Mutating a minibinder against a MazG-related protein

The target is a MazG-related protein from Gammaproteobacteria: MAQYETTSEVIVSQKVKVALLWLKDILESKQISYQIVGGLAAKIHGGSREVADIDLYIHKSDVHKILADVNQYISKPLTHYIEGSWDLEYFQLIYGSQKIEIGLAPGTKIRASEGDKWHELHTNFERSVSGEYLGVVVPTIPVDDLVAYKRVLGREVDLIDIQELTGEIAP

The starting binder is: SYADELRAIVKEAKTPEELIESSFAFAQRAVEANVKKGDPAVIEMMAQVVDADVGMVESAKKSGDLEAVFQKTKDRIEEIADQQ

A model of the two together, with the target as the first chain:
């Protein structure tokens, strides 16, 4: 009952932390620029929603540097996907039951679910801010950039994140 | 050795909470120490231990027999240690 729920919350946050430490050390040991985005970035900036996936971007030109190191954990191969509101190159890892999604920049496009216009999602690695998740320090998308792309997507969870991060009611 | 540390964690843990806390603390230290050295066996061992802990929590929700799930998880982690 309450013990199960507390244990479940700890397992969720701790598996995110272990996977993030693993990934951070690979990326930084190879001097690869990256930026944490998505729900983890929202959590780092003070959002309340539980982290589901670790989402990040790297430069497209850097991806070849890490594929061998992460190969056995790839659950969705690196290729071009057009899925719902997203048009991007990415691959997915699972490490310790934690899903990680690594998108390539530049080239990612997004749209609102009811719109037909694609917008380029510009990842600016030089604008990264230092974010912290359970003591793990990572380069994180600035709040303004996070809010901007969430406004384009406009899903219910994006609107919640926007409100928590800005205090505004999204249009 | 990492295998000996895992066996000690399993032996000393008296509750699921103790097992989770000890094995995650261990996994964090082992991952940090070994990523730079590039020892894929240790990295994989830690992924398996974390996966076992996640599986314990999920199975306990389904079965309701927490003691059986806890013992199975301890057995699995010892099995992981023995593969080293």
């Amino acid at each position: 009952m309450a013990q199960y729920e507390t244990t479940s919350e700890v397992i969720v946050s701790q598996k995110v932390k272990v996977a993030l430490l693993w990934l951070k050390d690979i990326l930084e040991s190879k001097q690869i620029s990256y930026q944490i985005v998505g729900g983890l970035a929202a959590k780092i900036h003070g959002g309340s929603r539980e982290v589901a996936d670790i989402d990040l971007y790297i430069h497209k030109s850097d991806v070849h540097k890490i594929l061998a190191d992460v190969n056995q954990y790839i659950s969705k191969p690196l290729t071009h996907y057009i899925e719902g509101s997203w048009d991007l190159e990415y691959f997915q890892l699972i490490y310790g039951s934690q899903k990680i999604e690594i998108g390539l920049a530049p080239g990612t496009k997004i749209r609102a679910s009811e719109g037909d216009k694609w917008h380029e999602l510009h990842t600016n690695f030089e604008r990264s801010v230092s974010g912290e998740y359970l003591g793990v320090v990572v380069p994180t998308i600035p709040v303004d950039d996070l809010v901007a792309y969430k406004r384009v997507l406009g899903r219910e969870v994006d609107l919640i994140d926007i409100q928590e991060l800005t205090g505004e009611i999204a249009p | 050795s990492y295998a000996d540390e895992l066996r000690a964690i399993v032996k000393e843990a008296k509750t699921p909470e103790e097992l989770i806390e000890s094995s995650f603390a261990f996994a964090q230290r082992a991952v940090e120490a070994n990523v730079k050295k590039g020892d894929p066996a240790v990295i994989e061992m830690m992924a398996q231990v974390v996966d076992a802990d996640v599986g314990m929590v999920e199975s306990a929700k389904k079965s309701g027999d927490l003691e059986a799930v806890f013992q199975k998880t301890k057995d699995r982690i010892e099995e992981i240690a023995d593969q080293q």

All structures and binding effects described here come from computation, not from measurement.

Step 1. Binder D53, on helix 3, only grazes target I11. In which direction, if any, does D53I move binding?

Result: Predicted binding improves, and D53I is kept. I53 also just grazes I11. Elsewhere, binder A27 and V31 gain contacts with target V18 and L21 respectively, while binder E17 loses its hydrogen bond to target T7 and binder F24 its packing against target V18. Removing a charge beside a hydrophobic surface may be what helps.

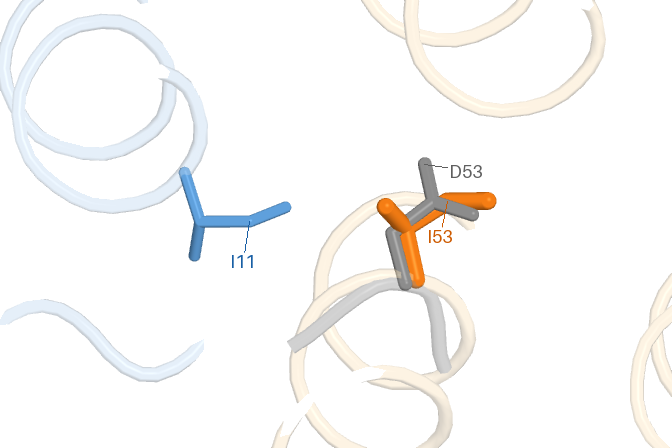
D53I near target I11, with the old side chain gray, the new one orange and target residues blue. Only one of the repeated predictions is pictured each time, with dashes for its possible hydrogen bonds; the discussion ignores those that don't recur across predictions.

Step 2. Binder V50, on helix 3, rests against target K15 and G96. How does the V50L variant bind compared with the best design so far?

Result: It is predicted to bind far more weakly, so V50 stays. No reliable bound arrangement emerges, which suggests that the site has no room for leucine's longer reach.

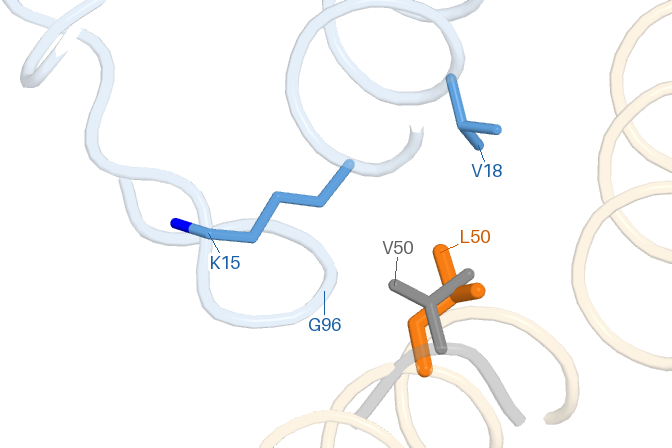
V50L with target K15, V18 and G96.

Step 3. Binder Q28, on helix 2, hydrogen-bonds to target K17 and lies against both K17 and L21. Is Q28I likely to hurt the interaction?

Result: No, it is predicted to help, and Q28I is carried forward. I28 keeps both packing partners without the hydrogen bond, though binder A27 loses its contact with target V18. Leucine and the hydrocarbon stem of lysine probably suit a nonpolar neighbor.

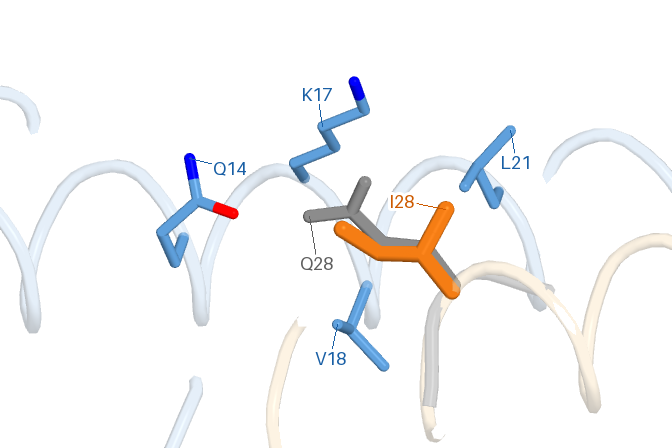
Q28I with target Q14, K17, V18 and L21.

Step 4. Binder V54, on helix 3, sits against target I11, K15 and S97. Which way, if at all, does binding shift with V54L?

Result: Computed binding deteriorates sharply, and V54 is retained. The variant cannot be placed on the target with confidence. As at position 50, one extra carbon may overfill a snug site.

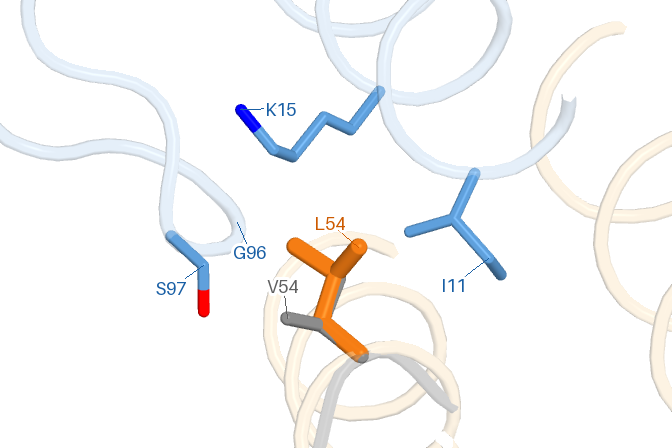
V54L laid onto the earlier design's pose, with target I11, K15, G96 and S97.

Step 5. Binder M46, on helix 3, lightly brushes target Y95. How does M46I compare with the best design so far?

Result: It is predicted to bind more tightly, and M46I is kept. I46 makes only glancing contact with target V18 and Y95. Meanwhile binder V54 and L66 lose their packing with target I11 and Y4 respectively, and binder K61 loses its hydrogen bond to target S8. These contacts do not explain the gain.

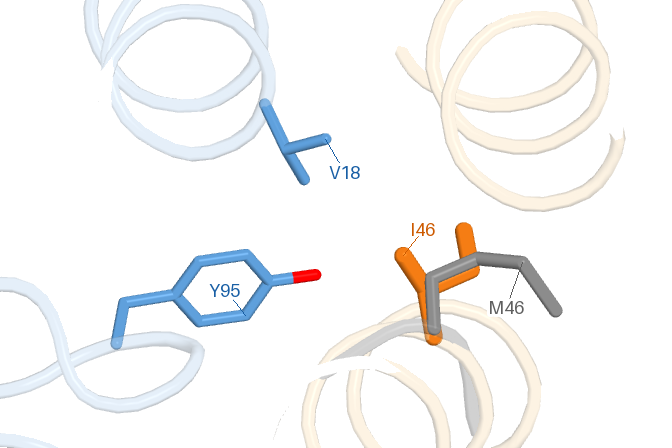
M46I with target V18 and Y95.

Step 6. Binder A47, on helix 3, lies against target Y95. Would A47I be expected to harm the interaction?

Result: Yes, the predicted harm is large, and A47 stays. No dependable complex is found. Isoleucine branches right beside the backbone and may be unable to avoid the tyrosine ring.

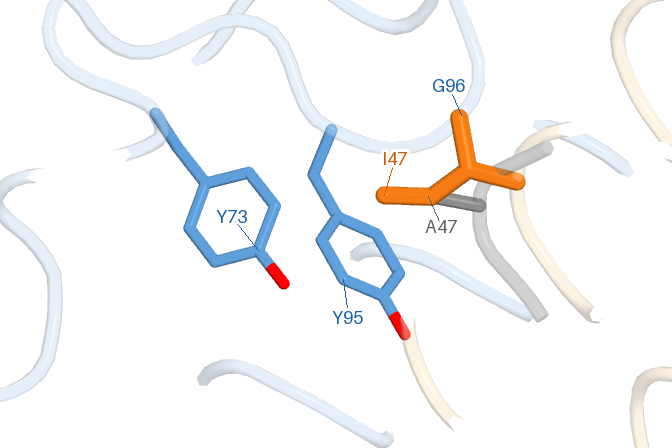
A47I with target Y73, Y95 and G96.

Step 7. A47L puts leucine in place of the same binder alanine beside target Y95. In which direction, if any, does binding change?

Result: Predicted binding falls steeply, and the mutation is dropped. The binder adopts a different pose, with L47 against target T7 and V10. This branched side chain probably does not fit the original site either.

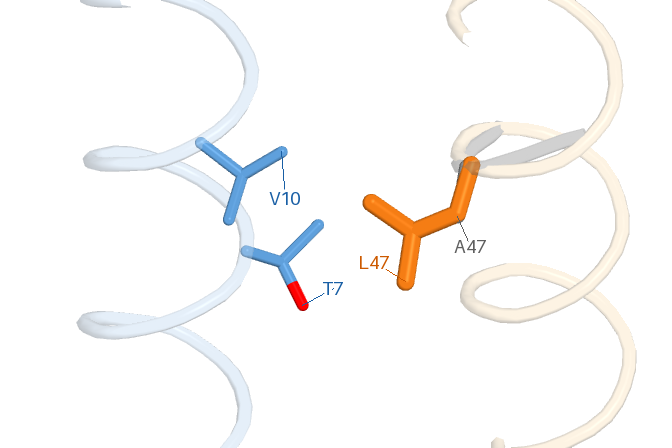
A47L with target T7 and V10, the old binder laid onto the new pose.

Step 8. Binder K36, on helix 2, just reaches target D25. How does K36D bind relative to the best design so far?

Result: Modelled binding is about the same, so K36 stays. D36 makes a backbone hydrogen bond to D25 but brings two negative charges together, and binder E32 loses its packing with target L21. These effects may offset one another.

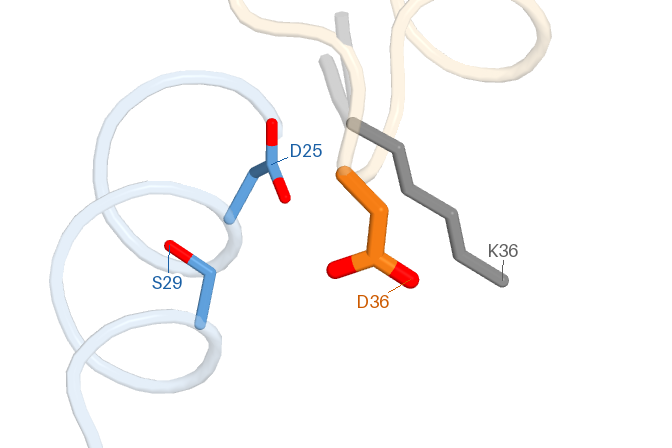
K36D with target D25 and S29.

Step 9. Binder E17, on helix 2, now only skims target Q3 and T7. Is E17L likely to hurt binding?

Result: No, predicted binding stays about level, and the mutation is not kept. L17 merely brushes T7, so it probably buries little of its hydrophobic surface.

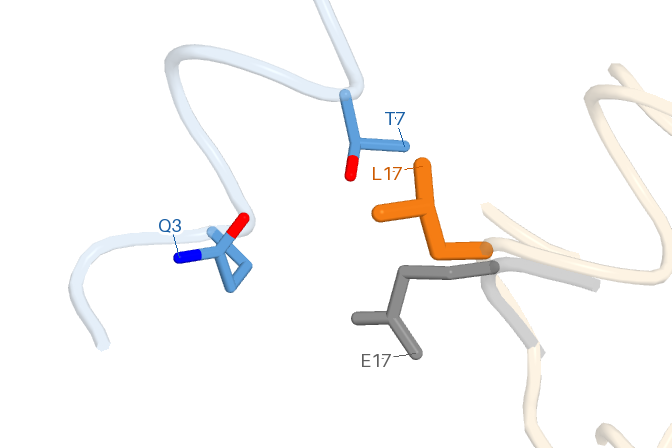
E17L with target Q3 and T7.

Step 10. Binder I20, on helix 2, leans on target I11. Does I20A move binding up, down or neither way?

Result: There is no clear computed change, and I20 remains. Alanine scarcely reaches I11, which suggests that this contact contributes little.

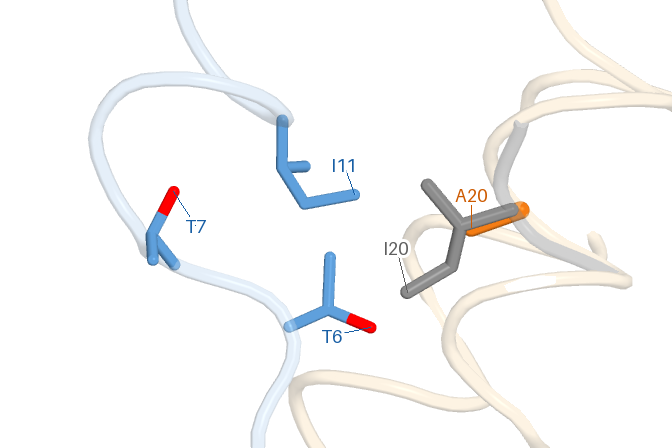
I20A with target T6, T7 and I11.

Step 11. A47Q gives the binder a glutamine where its alanine meets target Y95. How does this variant compare with the best design so far?

Result: It is predicted to bind about equally well, so A47 stays. Q47 lies against target Y73 and Y95 and hydrogen-bonds to the backbone of G96, while binder E32 loses its contact with target L21. Size alone therefore seems not to explain steps 6 and 7: a flexible side chain with a polar tip may fit where branched hydrophobic ones cannot.

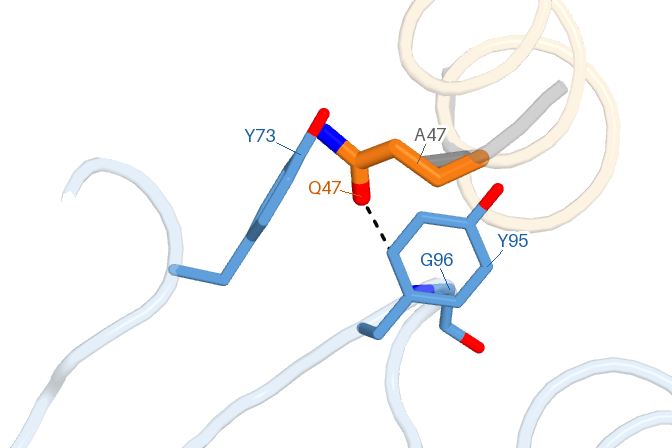
A47Q with target Y73, Y95 and G96.

Step 12. E17Y replaces the binder glutamate that skims target Q3 and T7. Should it be expected to weaken the interaction?

Result: No, the modelled interaction is about as strong, and E17 stays. Y17 settles against both residues without evident benefit, so this position appears peripheral.

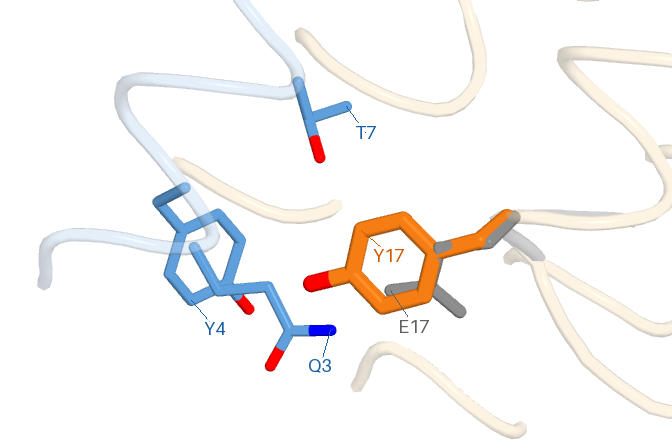
E17Y with target Q3, Y4 and T7.

Step 13. Binder A60, on helix 3, has marginal contact with target Y4. Which way, if any, does A60I shift binding?

Result: Predicted binding hardly moves, and the mutation is set aside. I60 finds no lasting partner on the target, which may be why its bulk adds nothing. Binder E32 again loses its packing with target L21.

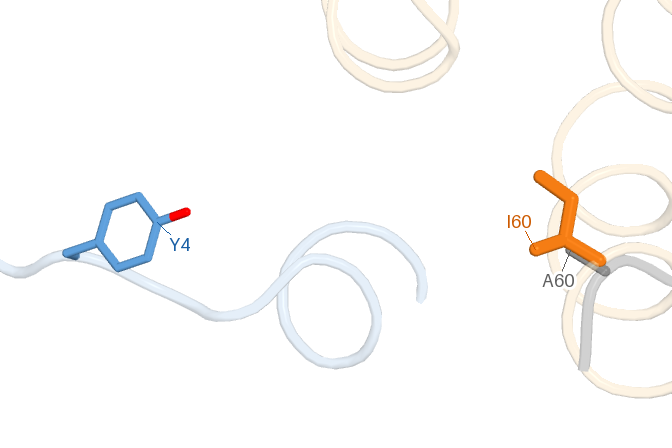
A60I with target Y4.

Step 14. Binder D51, on helix 3, rests on target G96 and hydrogen-bonds to the backbone and side chain of target S97. How does D51N bind compared with the best design so far?

Result: Computed binding is much the same, so D51 stays. N51 preserves all these contacts, and binder V54 regains its packing with target I11. The loop seems to accept a hydrogen-bonding partner with or without a charge.

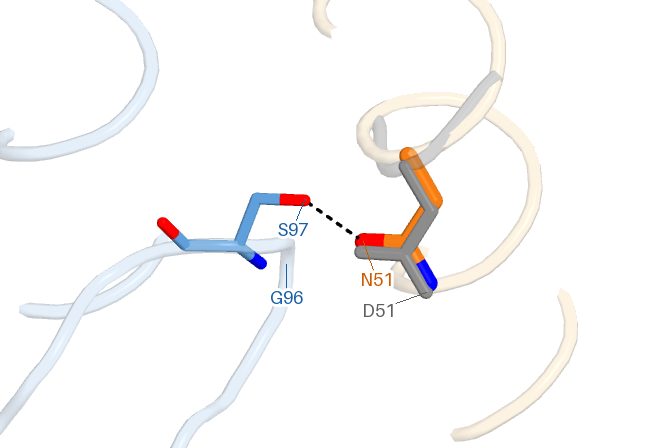
D51N with target G96 and S97.

Step 15. Binder I28, on helix 2, now lies against target K17. Is I28D likely to hurt the interaction?

Result: Yes, it is predicted to hurt badly, and I28 is retained. The pose changes, and D28 forms a salt bridge with target K15. Compared with glutamine or isoleucine, short, charged aspartate probably packs poorly at the original site and is costlier to take out of water.

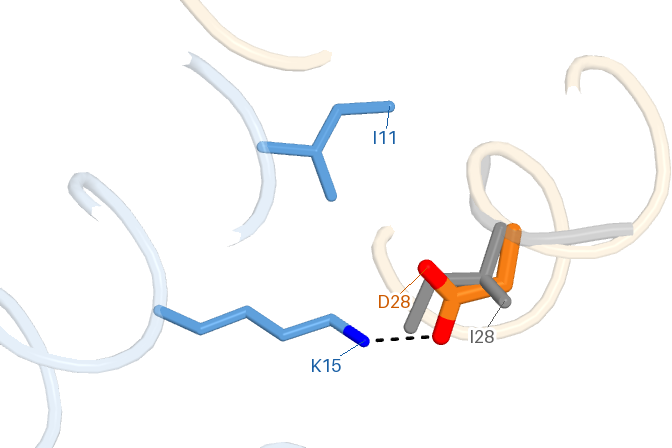
I28D with target I11 and K15, the old binder laid onto the new pose.

Step 16. Binder F24, on helix 2, nestles against target I11, Q14 and K15. In which direction, if any, does F24D take binding?

Result: Predicted binding deteriorates greatly, so F24 stays. No convincing bound pose emerges. The mutation likely removes a broad packing surface and leaves a charge beside nonpolar atoms.

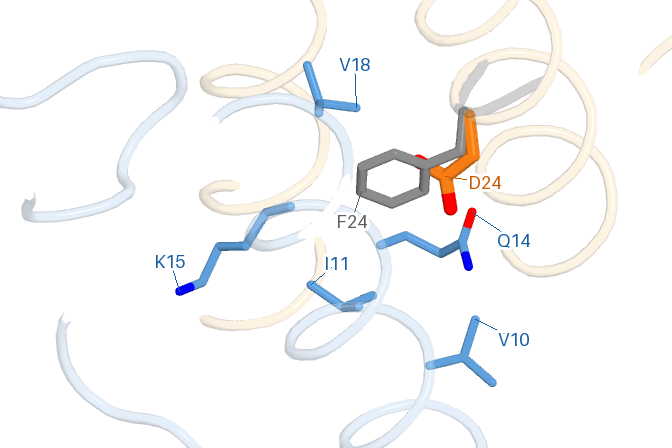
F24D laid onto the earlier design's pose, with target V10, I11, Q14, K15 and V18.

The best design overall is Q28I/M46I/D53I, predicted to bind far better than the start and with a confidently modelled interface: SYADELRAIVKEAKTPEELIESSFAFAIRAVEANVKKGDPAVIEMIAQVVDAIVGMVESAKKSGDLEAVFQKTKDRIEEIADQQ

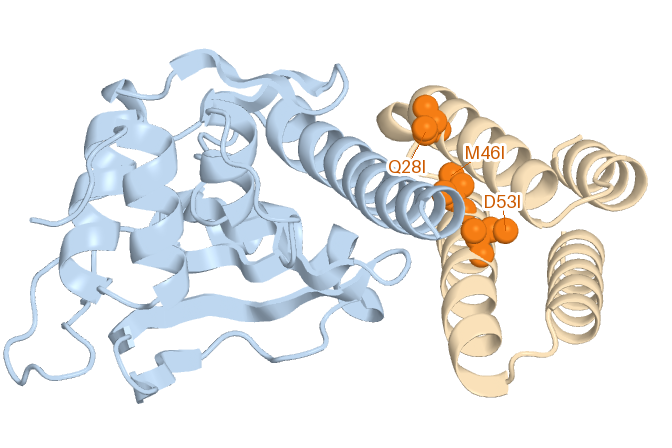
The final complex, with the target pale blue, the binder pale orange and side chains that differ from the start as orange spheres.

The predictions favor a largely hydrophobic binder face along the target's helical stretch from I11 to W22. On binder helix 2, that means an aromatic ring at 24 and isoleucine at 28, with aspartate avoided at both despite the nearby target lysines. Binder V31, V35 and I43 cover target W22, and binder E44 hydrogen-bonds to target Q72 and Y73, though none of these is varied here.

On binder helix 3, the predictions favor a close fit: valine rather than leucine at 50 and 54, and alanine or glutamine rather than isoleucine or leucine at 47. Aspartate and asparagine serve about equally at 51, facing target S97. Isoleucine is favored at 46 and 53 even though it makes little direct contact. The mutations tried at binder positions 17, 20, 36 and 60 make little predicted difference.